The starting design is a nanobody set against a largely helical surface of a TerB family tellurite resistance protein from Phaeodactylibacter sp.

Target: MQHDWTYDEFSTFAMLYATSINTDVEPEDEELIRKRVDEATFRKMKEVFQNCSDIKCIDILRAYHDKYMADEPSRQRLLDDVRKLFEADEKYTNFERELVHMFKMVL

Starting nanobody: QVQLVESGGGLVQPGRSLRLSCAASGYTGPPILMAWYRQAPGKQRELVASILIRGRPDYADSVKGRFTISRDNGKNTVYLQMNSLKPEDTAVYYCNVGGLGYWGQGTQVTVSS

Computed backbone of the complex, before any changes:
């Protein structure tokens, strides 16, 4: 485990990445993510995200497989949180598909 | 299973152009990120360019303004248009999907007089 991120930190990073891969981050999208966690957590994870290349972002997500995505309840928790944020939006469908693919490839 | 097939390499003179293609099969739906890497003899493999599912590209400084990455999501194919080629661009070029550990066999690009 390279980092000791909490679930709130990890999920915030994952959601920032999800909004960036489908569209530019809109103020409404960022505000939804900000409201899920305390301000310190959001600011920390936004800074990390803004300084990561797309390749590095994916590597980080994959590195947390064992901690947050190793079993079905853990994977479903993350997918549900992503789905809640982007409900009925094509963005979550593409991101959800990639997460499922990463689960299969890592396992 | 995922397969990646690179093509389009060759031997060309400095200043000329080549267009590389990489077709991905066995992947469900369009990949979020596709990328080109290259490895010159005796050197480490390095990222050349990447492109997100909606078309946002990123480039290594050494190729900005000369190379253009693009993708066709209907065909799960990524392209690299390489213009104004230099001897320093000589390498085996590999495509990669999403930073995963899957690599194709690569395609040789040689830029020489």
């Amino acid at each position: 485990m390279q980092h000791d991120w909490t679930y709130d930190e990890f999920s915030t990073f994952a959601m920032l990445y999800a909004t960036s891969i489908n569209t530019d981050v809109e103020p409404e999208d960022e505000e939804l993510i900000r409201k899920r966690v305390d301000e310190a957590t959001f600011r920390k994870m936004k800074e990390v995200f803004q300084n990561c290349s797309d390749i590095k972002c994916i590597d980080i997500l994959r590195a947390y497989h064992d901690k947050y995505m190793a079993d079905e309840p853990s994977r479903q928790r993350l997918l549900d949180d992503v789905r809640k944020l982007f409900e009925a939006d094509e963005k979550y469908t593409n991101f959800e598909r990639e997460l499922v693919h990463m689960f299969k490839m890592v396992l | 299973q995922v397969q990646l097939v690179e093509s389009g390499g060759g031997l060309v003179q400095p200043g000329r152009s080549l267009r590389l293609s990489c077709a991905a099969s066995g992947y469900t739906g369009p990949p979020i990120l596709m990328a080109w890497y290259r490895q010159a003899p005796g050197k480490q493999r390095e990222l050349v360019a990447s492109i997100l599912i909606r078309g946002r590209p990123d480039y290594a400084d050494s190729v900005k303004g000369r190379f253009t990455i693009s993708r066709d999501n209907g065909k799960n194919t990524v392209y690299l248009q390489m213009n104004s080629l230099k001897p320093e661009d000589t390498a085996v070029y590999y495509c990669n999907v999403g930073g995963l550990g899957y690599w194709g066999q690569g395609t040789q690009v040689t830029v020489s007089s």

Numbering is sequential along each chain, rather than by antibody convention. In the binder's CDR1, Tyr27 rests on target His101, Ile32 on target Ile21 and Glu98, and Leu33 on target Asp54, Ile55 and Ile58. CDR2 lies over target Ile21, Asn22 and Asp54, while CDR3 reaches target Arg62 and Met105. All structures and binding outcomes here are computer predictions, not measurements.

## Positions 31 and 99

The first candidate has asparagine in place of Pro31 in CDR1 and tyrosine in place of Gly99 in CDR3. The proline has no stable contact, and the glycine grazes target Asp59 and Arg62.

Predicted affinity stands below that of the starting design, which remains the running best. No reliable binding pose emerges. Either substitution could disturb its loop, since proline restricts the backbone and glycine frees it.

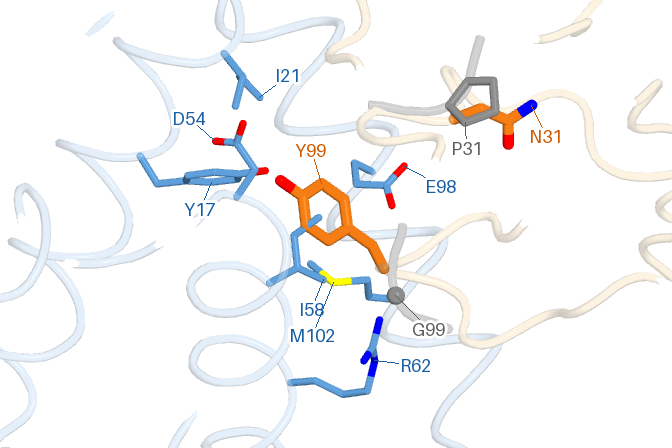
Binder Asn31 and Tyr99 overlaid on the earlier pose near target Ile21, Ile58 and Arg62, with old side chains gray, new ones orange and target residues blue. Each close-up shows one of several predicted models, with close polar atoms joined by dashes; some don't hold up in repeat predictions, and the text doesn't count them.

## Positions 53 and 58

In CDR2, histidine goes in place of Ile53, which brushes target Ile21, and glutamate in place of Asp58, which has no consistent partner.

Predicted affinity rises sharply, and this becomes the running best. Binder His53 hydrogen-bonds to target Glu98 and His101. Binder Glu58 lies against target Ser53 and Asp54, hydrogen-bonding to the latter's backbone despite their like charges. Binder Ile32 also shifts toward target Ile58 and Met105. Both new side chains plausibly reach polar partners that their predecessors miss, though their contributions cannot be separated.

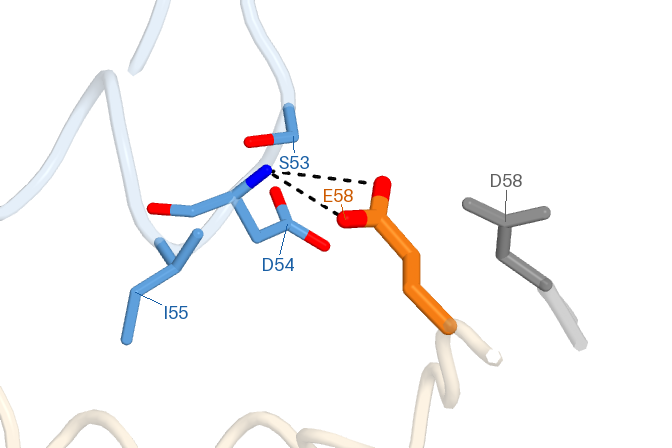
Glutamate in place of binder Asp58, beside target Ser53, Asp54 and Ile55.

## Position 54

Here glutamate goes in place of Arg54 in CDR2. The arginine forms a salt bridge with target Glu98 but also sits near the like charge of target Arg97.

This is expected to weaken the complex greatly, and it is not kept. The model cannot place the binder with confidence. Reversing the charge probably turns attraction to target Glu98 into repulsion, outweighing any relief near Arg97.

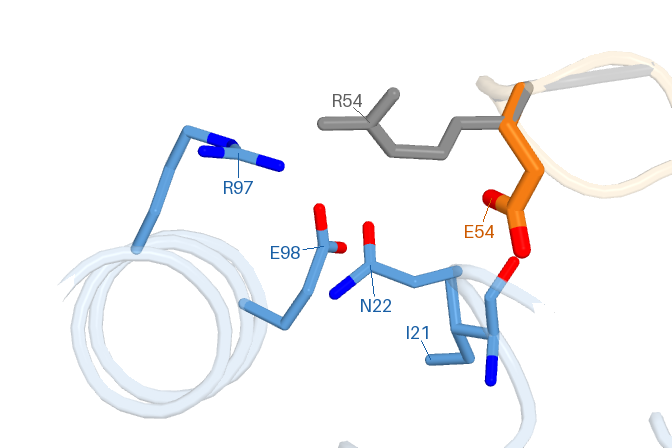
Binder Glu54 overlaid on the earlier pose, near target Arg97 and Glu98.

## Positions 32 and 52

This candidate has leucine in place of Ile32, which touches target Ile58, Met102 and Met105, and isoleucine in place of Leu52, which touches target Ile21 and Asp54.

The binder's modelled grip stays about as it was, so the running best stands. Binder Leu32 meets target Ile58 and Glu98, with a backbone hydrogen bond to the latter, while binder Ile52 keeps the same partners. Exchanging these isomers preserves size and hydrophobicity, which likely explains the tolerance.

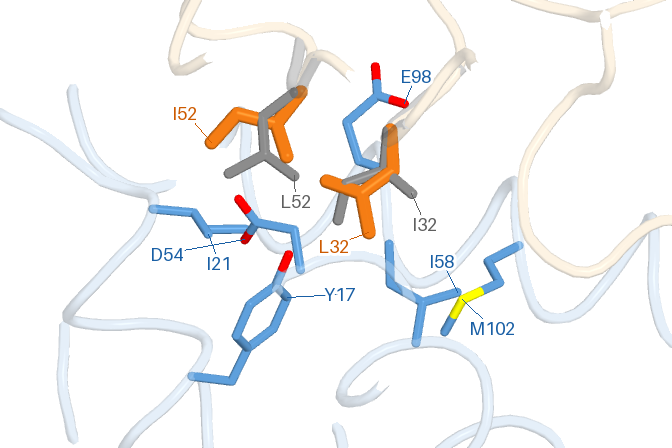
Binder Leu32 and Ile52 near target Ile21, Asp54, Ile58 and Glu98, with the old binder overlaid on the new pose.

## Position 58

Lysine goes in place of Glu58, the binder residue lying against target Ser53 and hydrogen-bonded to the backbone of target Asp54.

Against the running best, this is predicted to be a far poorer binder, and it is dropped. No dependable pose is found. A positive charge looks attractive beside an aspartate, but lysine cannot accept a backbone hydrogen bond as a carboxylate can, and that bond may matter more.

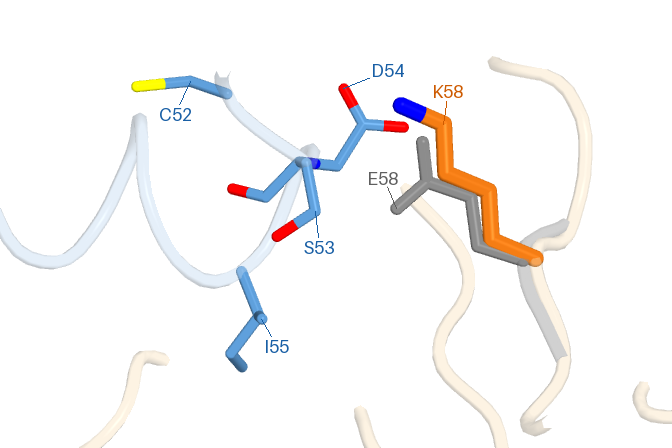
Binder Lys58 overlaid on the earlier pose, beside target Ser53 and Asp54.

## Positions 30, 32, 52 and 98

Leucine in place of Ile32 and isoleucine in place of Leu52 return, joined by asparagine in place of Pro30 and proline in place of Gly98. Binder Pro30 makes a backbone hydrogen bond to target His101, and binder Gly98 skims target Ile58.

Predicted affinity stands above that of the running best, and all four substitutions carry forward. Binder Leu32 nestles among target Ile58, His101, Met102 and Met105, Ile52 keeps its partners, and Pro98 presses on target Ile58. Binder Asn30 has no lasting contact. Since the isomer pair alone changes little, the gain probably involves Asn30 or Pro98, perhaps by reshaping the loops.

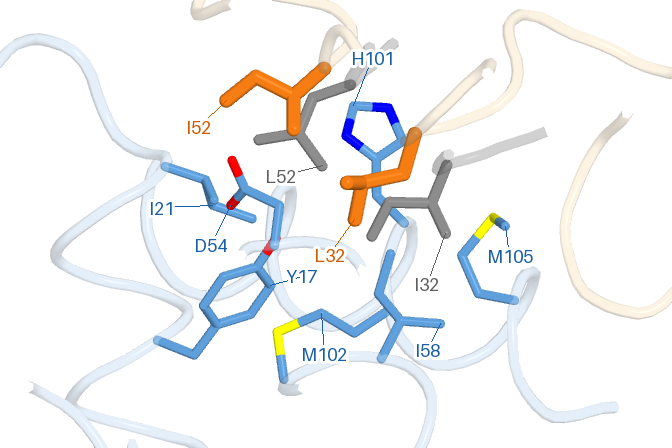
Binder Leu32 and Ile52 among target Ile21, Asp54, Ile58, His101, Met102 and Met105.

## Position 33

Phenylalanine goes in place of Leu33, the CDR1 residue seated against target Asp54, Ile55 and Ile58.

Computed affinity falls steeply, and leucine stays. The candidate has no convincing pose. Both residues are hydrophobic, so the likely problem is shape: a broad, rigid ring may not fit where leucine meets the helix.

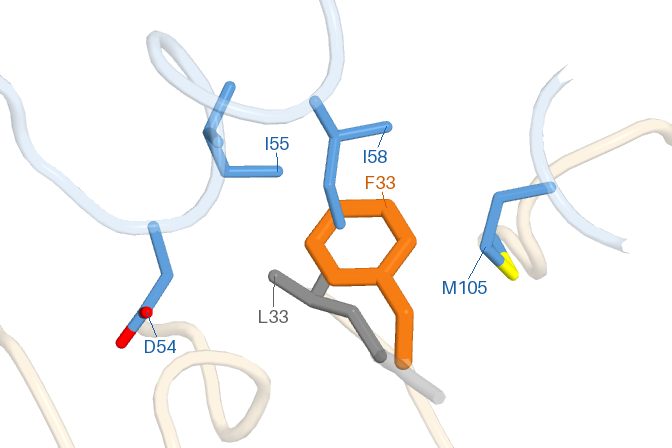
Binder Phe33 overlaid on the earlier pose, against target Asp54, Ile55 and Ile58.

## Positions 52 and 56

Serine goes in place of Ile52, which covers target Ile21 and Asp54, and lysine in place of Arg56. The arginine salt-bridges to target Asp54 and hydrogen-bonds to the backbone of target Ser20.

The pair is expected to weaken the complex severely and is set aside. No trustworthy pose results. Serine gives up hydrophobic surface, while lysine keeps the charge but may not span two partners as arginine does. Either could be responsible.

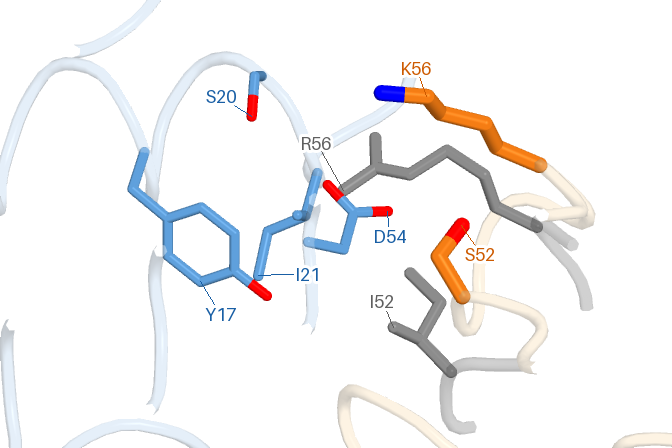
Binder Ser52 and Lys56 near target Ser20, Ile21 and Asp54.

## Positions 27 and 33

This candidate has phenylalanine in place of Tyr27, now only brushing target Lys104 and Met105, and tyrosine in place of Leu33, which sits on target Asp54, Ile55 and Ile58.

The predicted grip loosens greatly, leaving the running best unchanged. The binder's placement is uncertain. Given the earlier phenylalanine result, the ring at binder position 33 is the likelier cause, though position 27 may contribute.

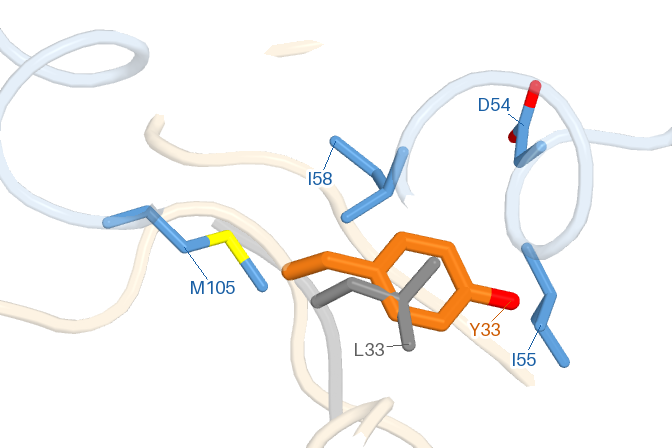
Tyrosine in place of binder Leu33, near target Asp54, Ile55 and Ile58.

## Position 28

Aspartate goes in place of Thr28, a CDR1 residue with no regular target contact.

Against the running best, this is predicted to be a better binder, and it takes over. Binder Asp28 forms a salt bridge and a backbone hydrogen bond with target Lys104. The gain probably comes from pairing an available charge at the rim without sacrificing existing contacts.

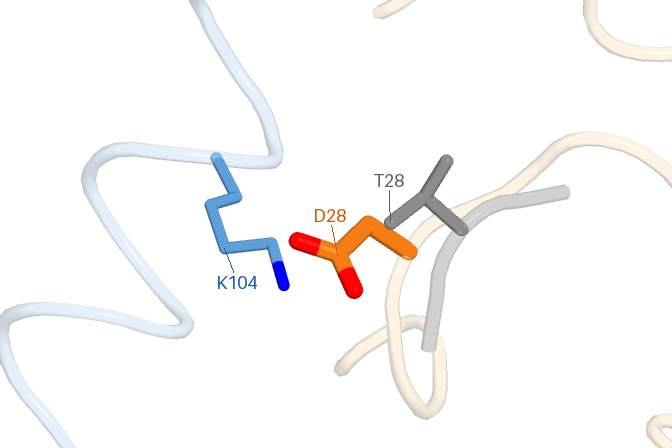
Aspartate in place of binder Thr28, beside target Lys104.

## Positions 27 and 31

Tryptophan goes in place of Tyr27 and isoleucine in place of Pro31. Both old residues lightly touch target Met105, and the tyrosine also grazes target Lys104.

Predicted affinity stands far below that of the running best, and neither is retained. The new side chains find no stable partners. Binder Asp28 loses its salt bridge to target Lys104, and binder His53 slips off target Ile21, suggesting that the loops now sit differently.

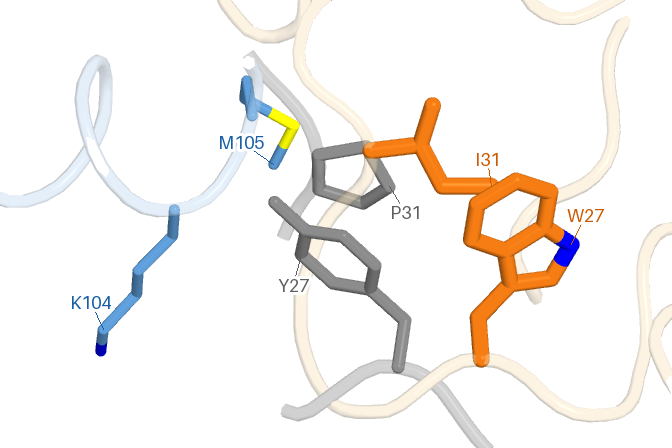
Binder Trp27 and Ile31 near target Lys104 and Met105.

## Positions 33, 54, 56 and 100

This candidate has alanine in place of Leu33, lysine in place of Arg54, glycine in place of Arg56 and phenylalanine in place of Leu100. The first three contact, respectively, the target's Asp54–Ile58 stretch, Ile21 and Thr23, and Ser20 and Asp54. Binder Leu100 no longer has a steady partner.

Modelled affinity drops heavily, and the set is discarded. No credible pose remains. Removing the side chains of binder Leu33 and Arg56 probably costs both packing and a salt bridge, but no single substitution can be blamed.

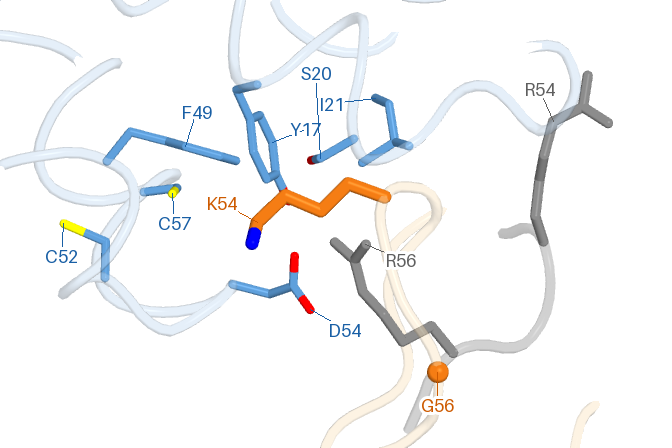
Binder Lys54 and Gly56 overlaid on the earlier pose, near target Ser20, Ile21 and Asp54.

## Positions 32, 33, 52 and 98

Glutamate goes in place of Leu32, glutamine in place of Leu33, valine in place of Ile52 and glycine in place of Pro98. Together, the old residues cover much of the target's hydrophobic patch, including Tyr17, Ile21, Ile55, Ile58, Met102 and Met105.

The combination is expected to weaken the complex greatly and goes no further. The model settles on no firm pose. Burying polar groups against this patch is probably costly, and the two smaller residues may compound the loss.

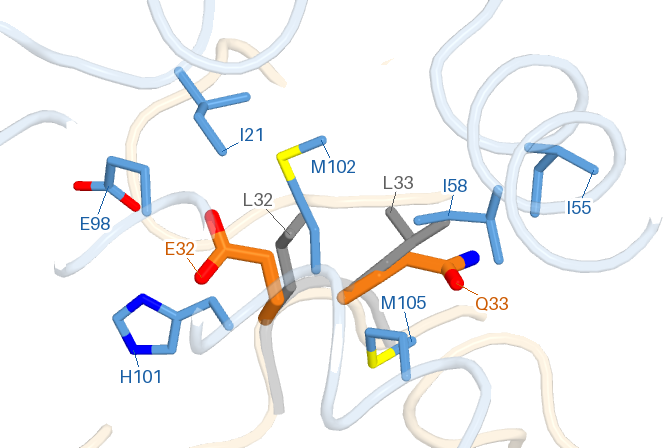
Binder Glu32 and Gln33 overlaid on the earlier pose, among target Ile21, Ile55, Ile58, Met102 and Met105.

## Position 31

Isoleucine in place of Pro31, which just reaches target Met105, now appears alone.

The predicted grip loosens sharply, so proline stays. Binder Ile31 makes no lasting contact, Asp28 again loses its salt bridge to target Lys104, and His53 no longer rests on target His101. This substitution thus suffices for a large loss without Trp27. The proline probably holds CDR1 in shape for its neighbours.

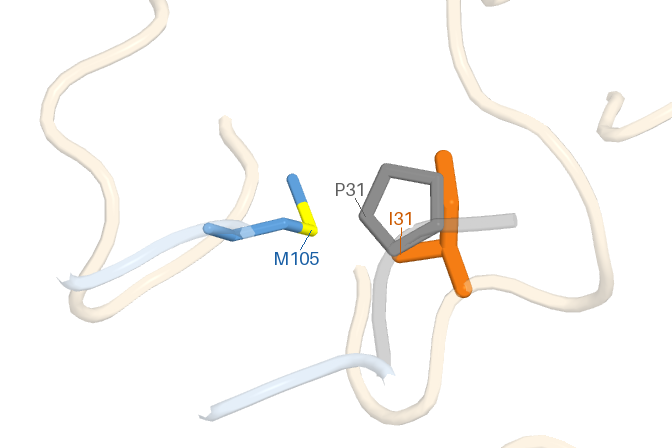
Isoleucine in place of binder Pro31, near target Met105.

## Position 58 again

Phenylalanine goes in place of Glu58, which contacts target Ser53 and the backbone of target Asp54.

Against the running best, this is predicted to be a much poorer binder, and it is not adopted. The ring finds no steady partner, while binder Leu32 loses target Met102 and binder His53 loses target Ile21. Together with the lysine and the original aspartate, this suggests a need for a hydrogen-bond acceptor with glutamate's reach.

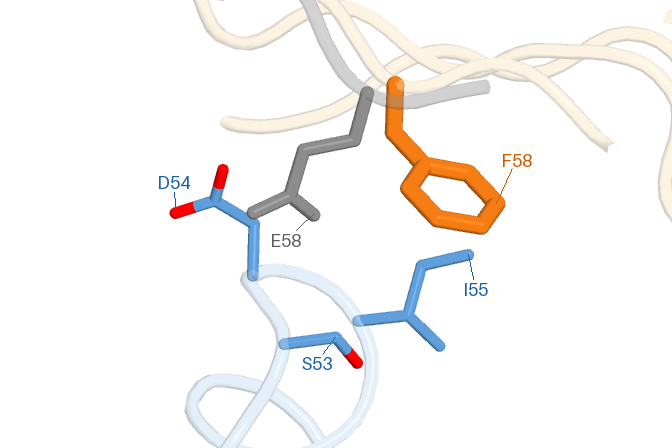
Phenylalanine in place of binder Glu58, near target Ser53, Asp54 and Ile55.

## Position 99

Tyrosine goes in place of Gly99, this time alone. The glycine makes glancing contact with target Arg62 and Met105.

Predicted affinity stands far below that of the running best, and glycine is kept. Binder Tyr99 does pack against target Ile58, Arg62 and Met102. However, the salt bridge to target Lys104 disappears, as do binder Leu32's contact with target His101 and binder His53's hydrogen bond to target Glu98. The ring seems to gain its contacts by displacing more useful ones.

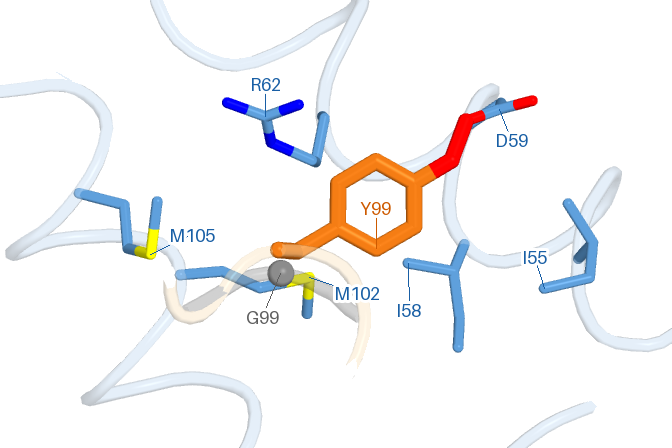
Binder Tyr99 near target Ile58, Arg62 and Met102, with the old binder overlaid on the new pose.

## The resulting design

The overall best is the candidate that introduces Asp28, also carrying Asn30, Leu32, Ile52, His53, Glu58 and Pro98. Its interface is modelled with confidence, and it is predicted to bind far better than the start.

Final nanobody: QVQLVESGGGLVQPGRSLRLSCAASGYDGNPLLMAWYRQAPGKQRELVASIIHRGRPEYADSVKGRFTISRDNGKNTVYLQMNSLKPEDTAVYYCNVPGLGYWGQGTQVTVSS

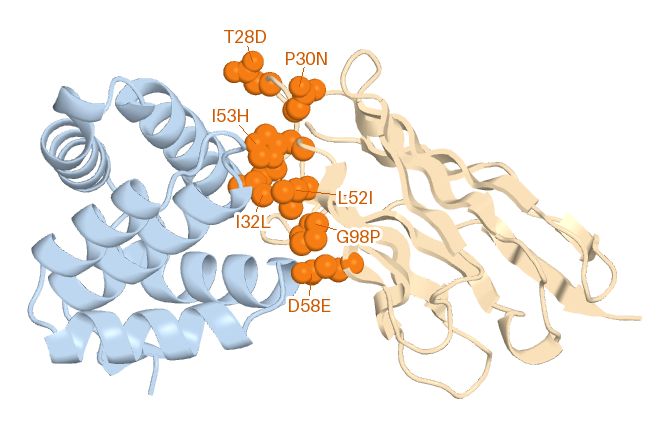
The final complex, with the target pale blue, the binder pale orange and side chains that differ from the start as orange spheres.

The predictions favor a snug aliphatic centre. Binder Leu32 covers target Tyr17, Ile21, His101, Met102 and Met105, Leu33 fits against target Ile55 and Ile58, and Ile52 covers target Ile21. Binder Val97 and Pro98 add packing on target Met105, and framework Leu47 on target Ile55.

Around that centre, they favor well-placed polar groups: binder Asp28 for target Lys104, His53 for target Glu98, Arg56 for target Ser20 and Asp54, and Glu58 for the backbone of target Asp54. They also favor keeping binder Pro31 and Gly99, which contribute little contact but appear to preserve the fit.

The things to avoid, on these predictions, are rings at binder positions 33, 58 and 99, and charge reversals at 54 and 58. Small or polar replacements in the hydrophobic centre also look unfavorable, although they appear only in combination.